# Designing a minibinder against DNA polymerase III subunit chi

The surface covered by this binder was a short stretch of DNA polymerase III subunit chi from Gammaproteobacteria: the end of a helix and the loop that follows it. It presented a tryptophan, a phenylalanine and prolines for nonpolar packing, along with backbone groups available for hydrogen bonds.

Target sequence: MTRIDFYVLPDDTPDAQHLFACRLAQKASKQGHRVYIHTDSEQQSKTVDDLLWSFSPTSFVPHTMDPTKCANHPVYINHTGDPLDIHDVLINLTEKTPDCFARFERFAELVNQNESIKQAGRERFKFYKSRGYRLQTHKI

Starting 64-residue minibinder: DLYKEFLNSIEDEEIKEHFREVLRKKGFKLKGGKLTFEYKDKKYSEETFKEFLKNFKEWLKKIQ

Predicted complex (target, then binder):
């Protein structure tokens, strides 16, 4: 059954949210997990793709936006909602519930202090709770 | 030169080219056959490159 973790960030910017997603993906991939990062658009996917190269000078997080290269790249970034054959870790960078979320072992929800994002996050939290999912909240 | 030693140890040409591309995307630059790195005003350090190499080598083991 999917474990859902809400990460509540102290800021209200997309930049900090994207940086935290990169850190999560790094941690999960180092633990041997495959990661799907779900984005709202091709533009957001490209922003995250670029950031995964450069967010830390020592990091190497193998990642791809190309669905044909996932076998050797533990992190996949896409906006269509198709996680391919990835079932380990989902990271949601959108304000909507990804249709595929229940297919994952672990699901990371990211919310910040932006009022629209925070309210959408509350609605998603209520939805998961009403469906009986295991929920945990982390204040960052 | 740690960069040249590691690059020359890679037999697979596709992996070698991937290594060069990763370095480029991270902001490493070759200057006179030596790597330089500029990221938010930080200079290249050998310790930084060694840590990156460790992570890259771990990935190579996984895909082989």
């Amino acid at each position: 059954m999917t474990r859902i973790d809400f990460y509540v960030l102290p800021d209200d910017t997309p930049d900090a949210q994207h940086l935290f997603a990169c850190r999560l993906a790094q941690k999960a991939s180092k633990q041997g997990h495959r990661v799907y990062i779900h984005t709202d658009s091709e533009q957001q996917s490209k922003t995250v793709d670029d950031l995964l190269w450069s967010f830390s000078p020592t990091s190497f997080v193998p990642h791809t936006m190309d669905p044909t290269k996932c076998a050797n790249h533990p992190v996949y970034i896409n906006h269509t909602g198709d996680p391919l054959d990835i079932h380990d870790v989902l990271i949601n960078l959108t304000e909507k519930t990804p249709d595929c979320f229940a297919r994952f072992e672990r699901f990371a929800e990211l919310v910040n202090q932006n009022e629209s994002i925070k309210q959408a996050g509350r609605e998603r939290f209520k939805f998961y709770k009403s469906r009986g999912y295991r929920l945990q909240t982390h204040k960052i | 030169d740690l960069y040249k030693e590691f690059l020359n140890s890679i037999e697979d040409e596709e992996i070698k080219e991937h290594f060069r591309e990763v370095l480029r995307k991270k902001g490493f630059k070759l200057k006179g056959g030596k790597l330089t790195f500029e990221y938010k005003d930080k200079k290249y350090s050998e310790e930084t490159f060694k840590e990156f190499l460790k992570n890259f080598k771990e990935w190579l083991k996984k895909i082989q």

The binder met this surface with its second and third helices and the loop between them. Each mutant was made from the best design so far and compared with it, and all substitutions were in the binder. Every structure and outcome here was computed, and none was confirmed by experiment.

1. K25F replaced a lysine in the binder's second helix that lay against target W53. The prediction flagged a possible loss of affinity, and the lysine stayed. The mutant could not be placed reliably on the target, so no contacts explained the loss. The position may prefer a flexible, charged side chain to a rigid ring.

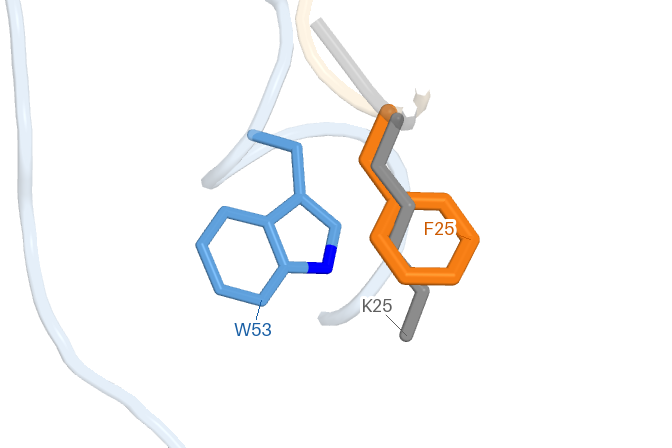
K25F beside target W53, with the old side chain in gray, the new one in orange and the target residue in blue. The close-ups each come from a single predicted structure, whose polar contacts are dashed; the text counts only contacts that most of the models share.

2. H18Y changed a second-helix histidine that only grazed target F60 and H73. With this substitution, binding was predicted to strengthen greatly, and the mutant became the best design so far. The tyrosine packed against target W53 and F60. Its longer aromatic side chain probably reached nonpolar surface that the histidine had left poorly covered.

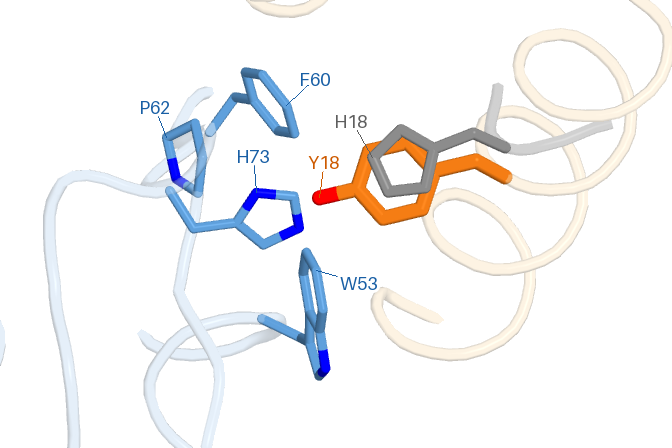
H18Y with target W53, F60, P62 and H73.

3. K25M and K26I replaced neighboring lysines in the second helix. Both touched target W53, and binder K26 also hydrogen-bonded to the backbone of target W53, S56 and S59 and to the S59 side chain. As modelled, this mutant bound far worse, and it was dropped. Both new side chains still touched W53, but the hydrogen bonds were gone. Isoleucine has no side-chain donor, making K26I the likelier cause, although the paired change could not establish that.

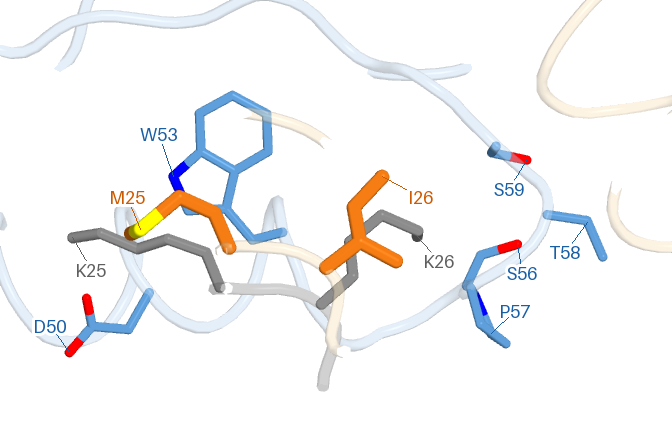
K25M and K26I with target D50, W53 and S56 through S59.

4. K43D reversed the charge of a binder loop residue that had no steady contact with the target. The prediction suggested little change in affinity, and the substitution was not kept. The aspartate found no lasting partner either, which probably explained why the charge mattered so little in this design.

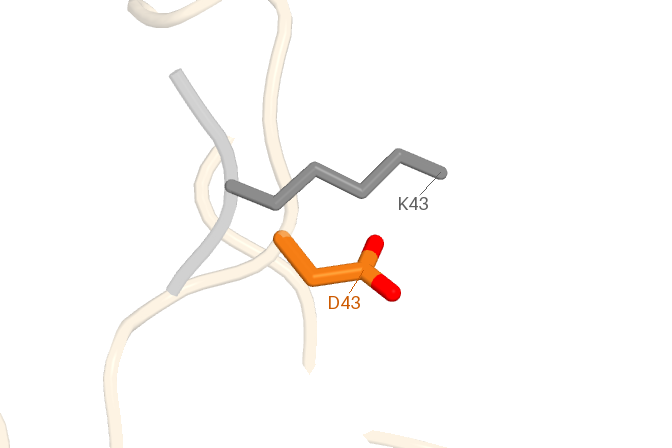
K43D, with no target residue near enough to be drawn.

5. K26T and W59L changed the hydrogen-bonding lysine and a third-helix tryptophan, which rested on target F60 and P62 and bonded to the backbone of target N72. With both applied, binding was expected to weaken sharply, and neither was retained. No dependable bound arrangement emerged. Threonine presumably lacked the lysine's reach, and leucine the tryptophan's broad ring and donor group, but their effects could not be separated.

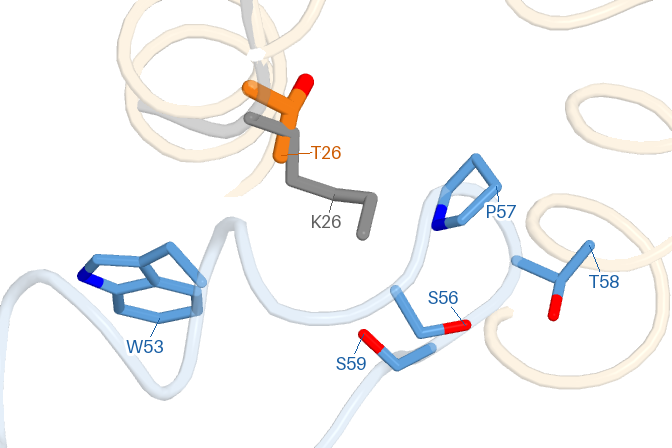
K26T, with the mutant laid onto the earlier design's pose, beside target W53 and S56 through S59.

6. E51I and N55K lay in the third helix, where the glutamate touched target T58 and the asparagine hydrogen-bonded to its backbone. With the pair in place, the modelled binder plausibly bound better, and both were carried forward. Binder I51 still touched T58, while K55 kept the backbone bond and also leaned on target F60. Isoleucine may have suited the threonine's methyl group, and lysine could offer both a hydrocarbon stem and a donor at its tip.

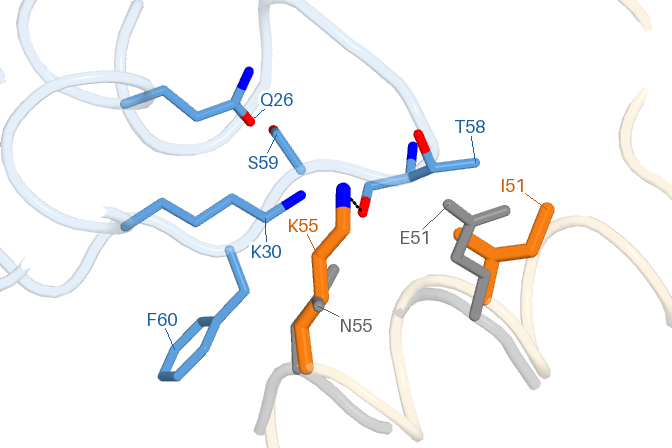
E51I and N55K with target Q26, K30, T58, S59 and F60.

7. V22M and F37K replaced a second-helix valine touching target W53 and F60 and a loop phenylalanine touching target P57. The prediction flagged a large loss of affinity, and the mutant was discarded. Methionine kept the valine's partners, but K37 made no steady target contact and binder Y18 lost target F60. Binder K25 gained a salt bridge to target D49, and binder W59 reached target H73, evidently without compensating. Crowding by methionine, the loss of the ring on the proline, or both could have been responsible.

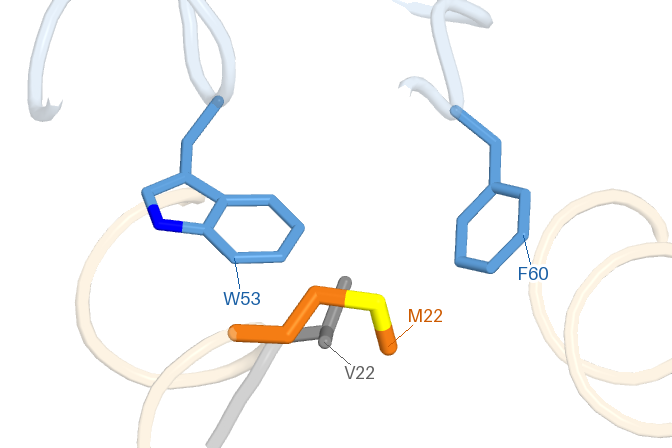
V22M with target W53 and F60.

8. T48N changed a third-helix threonine that sat against target P57 and T58. Binding was predicted to strengthen, making this the best design so far. Asparagine kept the same partners, while other contacts shifted. Binder K26 and K43 now touched target P57, binder F37 left it, and binder K55 left target F60. Binder K25 also came near the like-charged target K46. The interface may have settled more favorably around the proline, but these mixed changes gave no clear explanation.

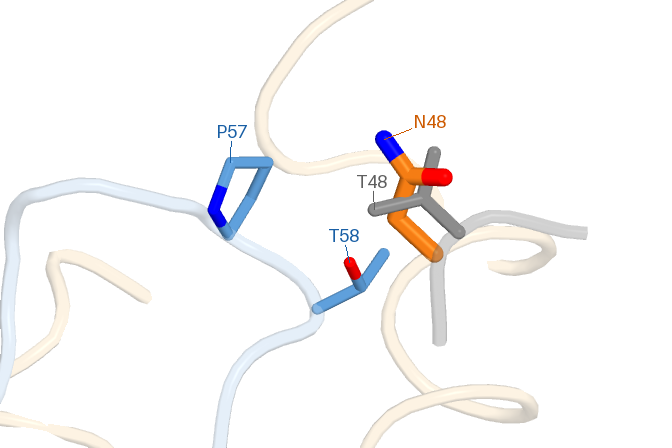
T48N with target P57 and T58.

9. Y18E and Y44R exchanged two tyrosines for charged residues. The first lay on target W53 and F60, and the second, in the binder's loop, on target P57. The computed result was weaker binding, so both tyrosines stayed. Binder E18 still touched W53 and hydrogen-bonded to target H73, but it lost F60, as did binder V22, and R44 had no steady partner. Reduced aromatic packing at either site may have outweighed new contacts from binder K55 to target F60 and binder W59 to target H73.

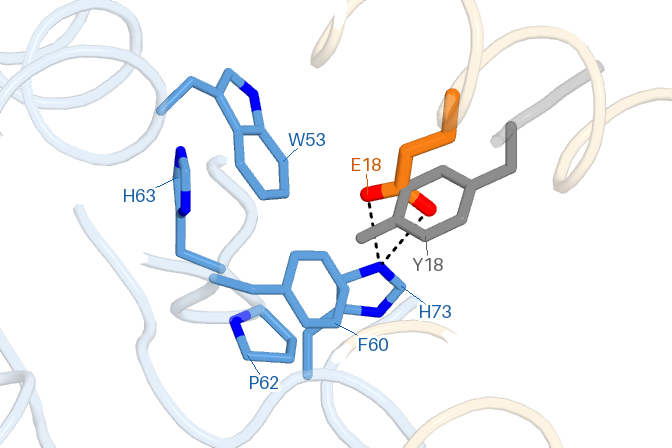
Y18E with target W53, F60, P62, H63 and H73.

10. N48G and F56Y altered the third helix, where the asparagine touched target P57 and T58 and the phenylalanine touched target F60. The prediction pointed to a steep drop in affinity, and both were left behind. The mutant's placement was too uncertain for contacts to be read. Glycine might have loosened the helix, or the tyrosine hydroxyl might have fitted poorly in nonpolar surroundings.

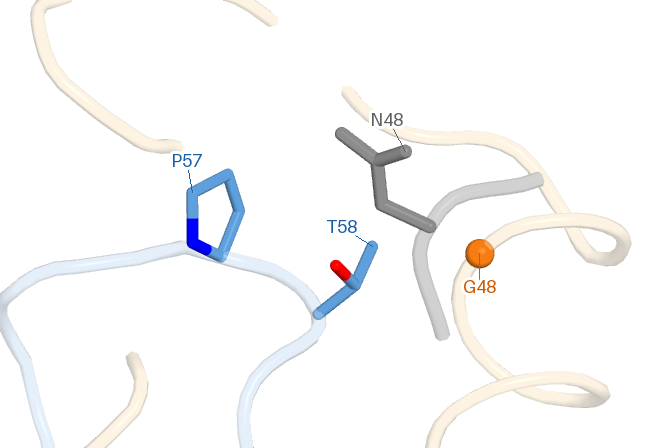
N48G with target P57 and T58.

11. K26T was next paired with F28I. The lysine hydrogen-bonded to target W53, S56 and S59 and lay along W53 and P57, while the loop phenylalanine only brushed target P57. With these applied, binding was expected to weaken greatly, and the mutant was set aside. It had no trustworthy pose. Every mutant lacking binder K26 had fared far worse, suggesting that its hydrogen bonds mattered, though it was never replaced alone.

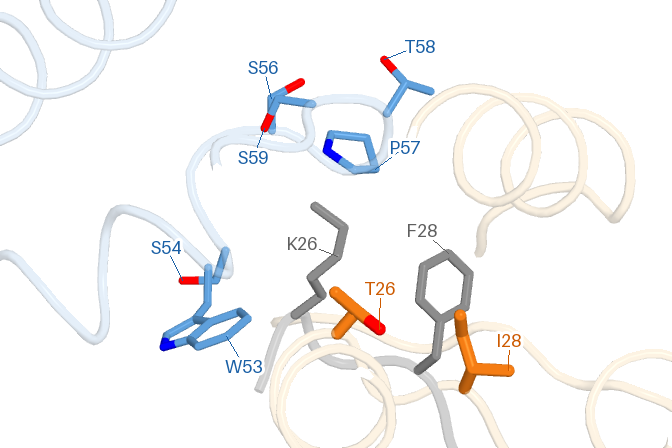
K26T and F28I with target W53, S54 and S56 through S59.

12. K55N restored the starting residue where the binder's lysine hydrogen-bonded to the backbone of target T58. With asparagine back, the modelled binder bound far worse, so K55 remained. Asparagine kept that bond and added one to target K30. However, binder K26, K43 and Y44 all left target P57, while binder F37 returned to it and binder Y39 touched target S54. This single substitution isolated the value of K55 in this design, perhaps as a support for the arrangement around the proline. An added hydrogen bond did not guarantee a better interface.

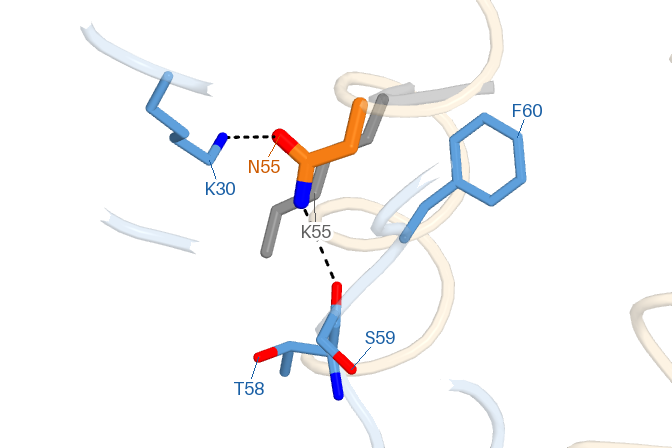
K55N with target K30, T58, S59 and F60.

13. E17K and V22G changed the second helix. The glutamate had no steady target contact, and the valine rested on target W53 and F60. The prediction flagged a possible affinity gain, and both were kept. Glycine only skimmed W53, but binder Y18 gained a hydrogen bond to the backbone of target H63 and contact with target H73, and binder E14 formed a salt bridge with target K69. Binder K25 moved away from target K46, and binder N48 lost target P57. Removing the valine may have let the helix reseat, although the charge reversal could also have contributed.

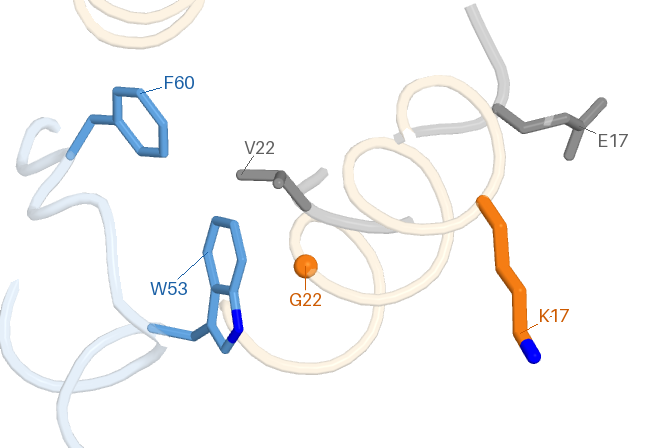
E17K and V22G with target W53 and F60.

14. K25R replaced a lysine that by then formed salt bridges with target D49 and D50 and lay against D50 and W53. Binding was predicted to persist about unchanged, and the lysine was retained. Arginine made the same contacts, suggesting that either long, positive side chain could serve beside this acidic patch.

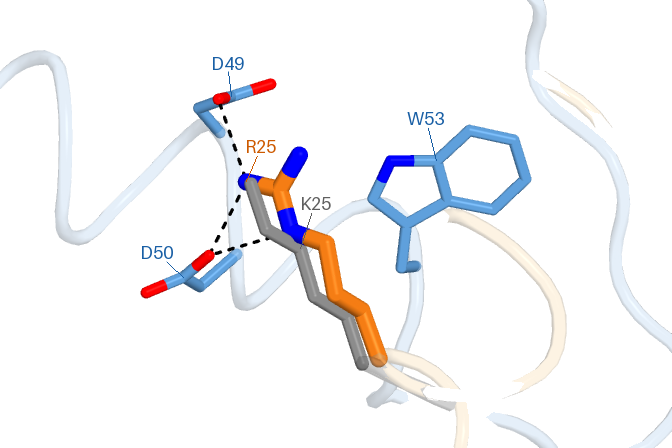
K25R with target D49, D50 and W53.

15. E14L replaced the second-helix glutamate paired with target K69. With leucine in place, the modelled binder plausibly bound about as well, and the substitution was not adopted. The salt bridge disappeared and no steady contact replaced it. That charge pair probably contributed little, as is common when water competes for both partners.

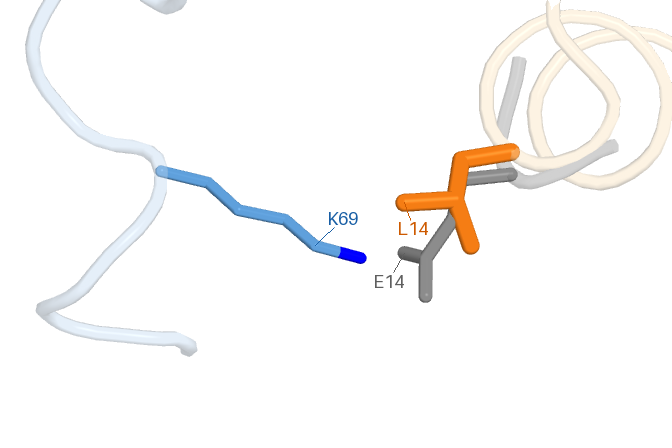
E14L with target K69.

16. F56W enlarged the third-helix ring that touched target F60. The prediction indicated a possible affinity loss, and phenylalanine stayed. Tryptophan reached both target W53 and F60, but binder F52 lost contact with target T58. The larger ring may have displaced its neighbor. A tight space would also be consistent with the earlier mutant containing F56Y.

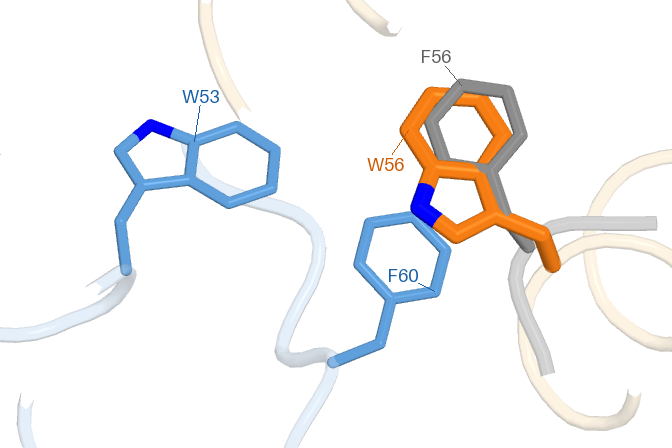
F56W with target W53 and F60.

The best design overall was mutant 13, carrying E17K, H18Y, V22G, T48N, E51I and N55K. It was predicted to bind far better than the starting design, and its interface was modelled with confidence.

Final sequence: DLYKEFLNSIEDEEIKKYFREGLRKKGFKLKGGKLTFEYKDKKYSEENFKIFLKKFKEWLKKIQ

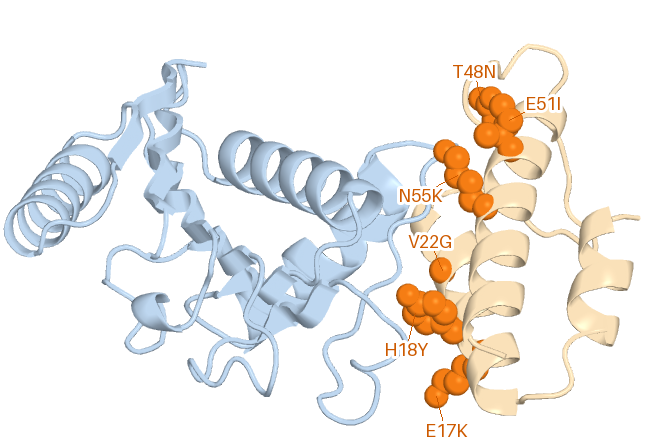
The final complex, with the target in pale blue, the binder in pale orange and side chains that differ from the start as orange spheres.

The predictions favored aromatic side chains around target W53 and F60, supplied by binder Y18, F52, F56 and W59. Tyrosine at position 18 gave a large predicted gain on its own, and both Y18 and W59 ultimately combined packing with a hydrogen bond to the target backbone. Lysines were favored at binder positions 26 and 55, where they could lie along nonpolar surface and reach the backbone of the target loop. Binder N48, preferred over threonine, joined I51 against target T58, while binder K43 and Y44 covered target P57. Binder position 25 suited lysine or arginine beside target D49 and D50, and glycine at binder position 22 was favored in combination with K17.

The predictions disfavored phenylalanine at binder position 25, asparagine at 55 and a ring larger than phenylalanine at 56. Paired substitutions also argued, less directly, against shortening K26 or removing the binder's contacting aromatic rings. The salt bridge from binder E14 appeared dispensable by comparison with the aromatic packing and the lysines reaching the target's backbone.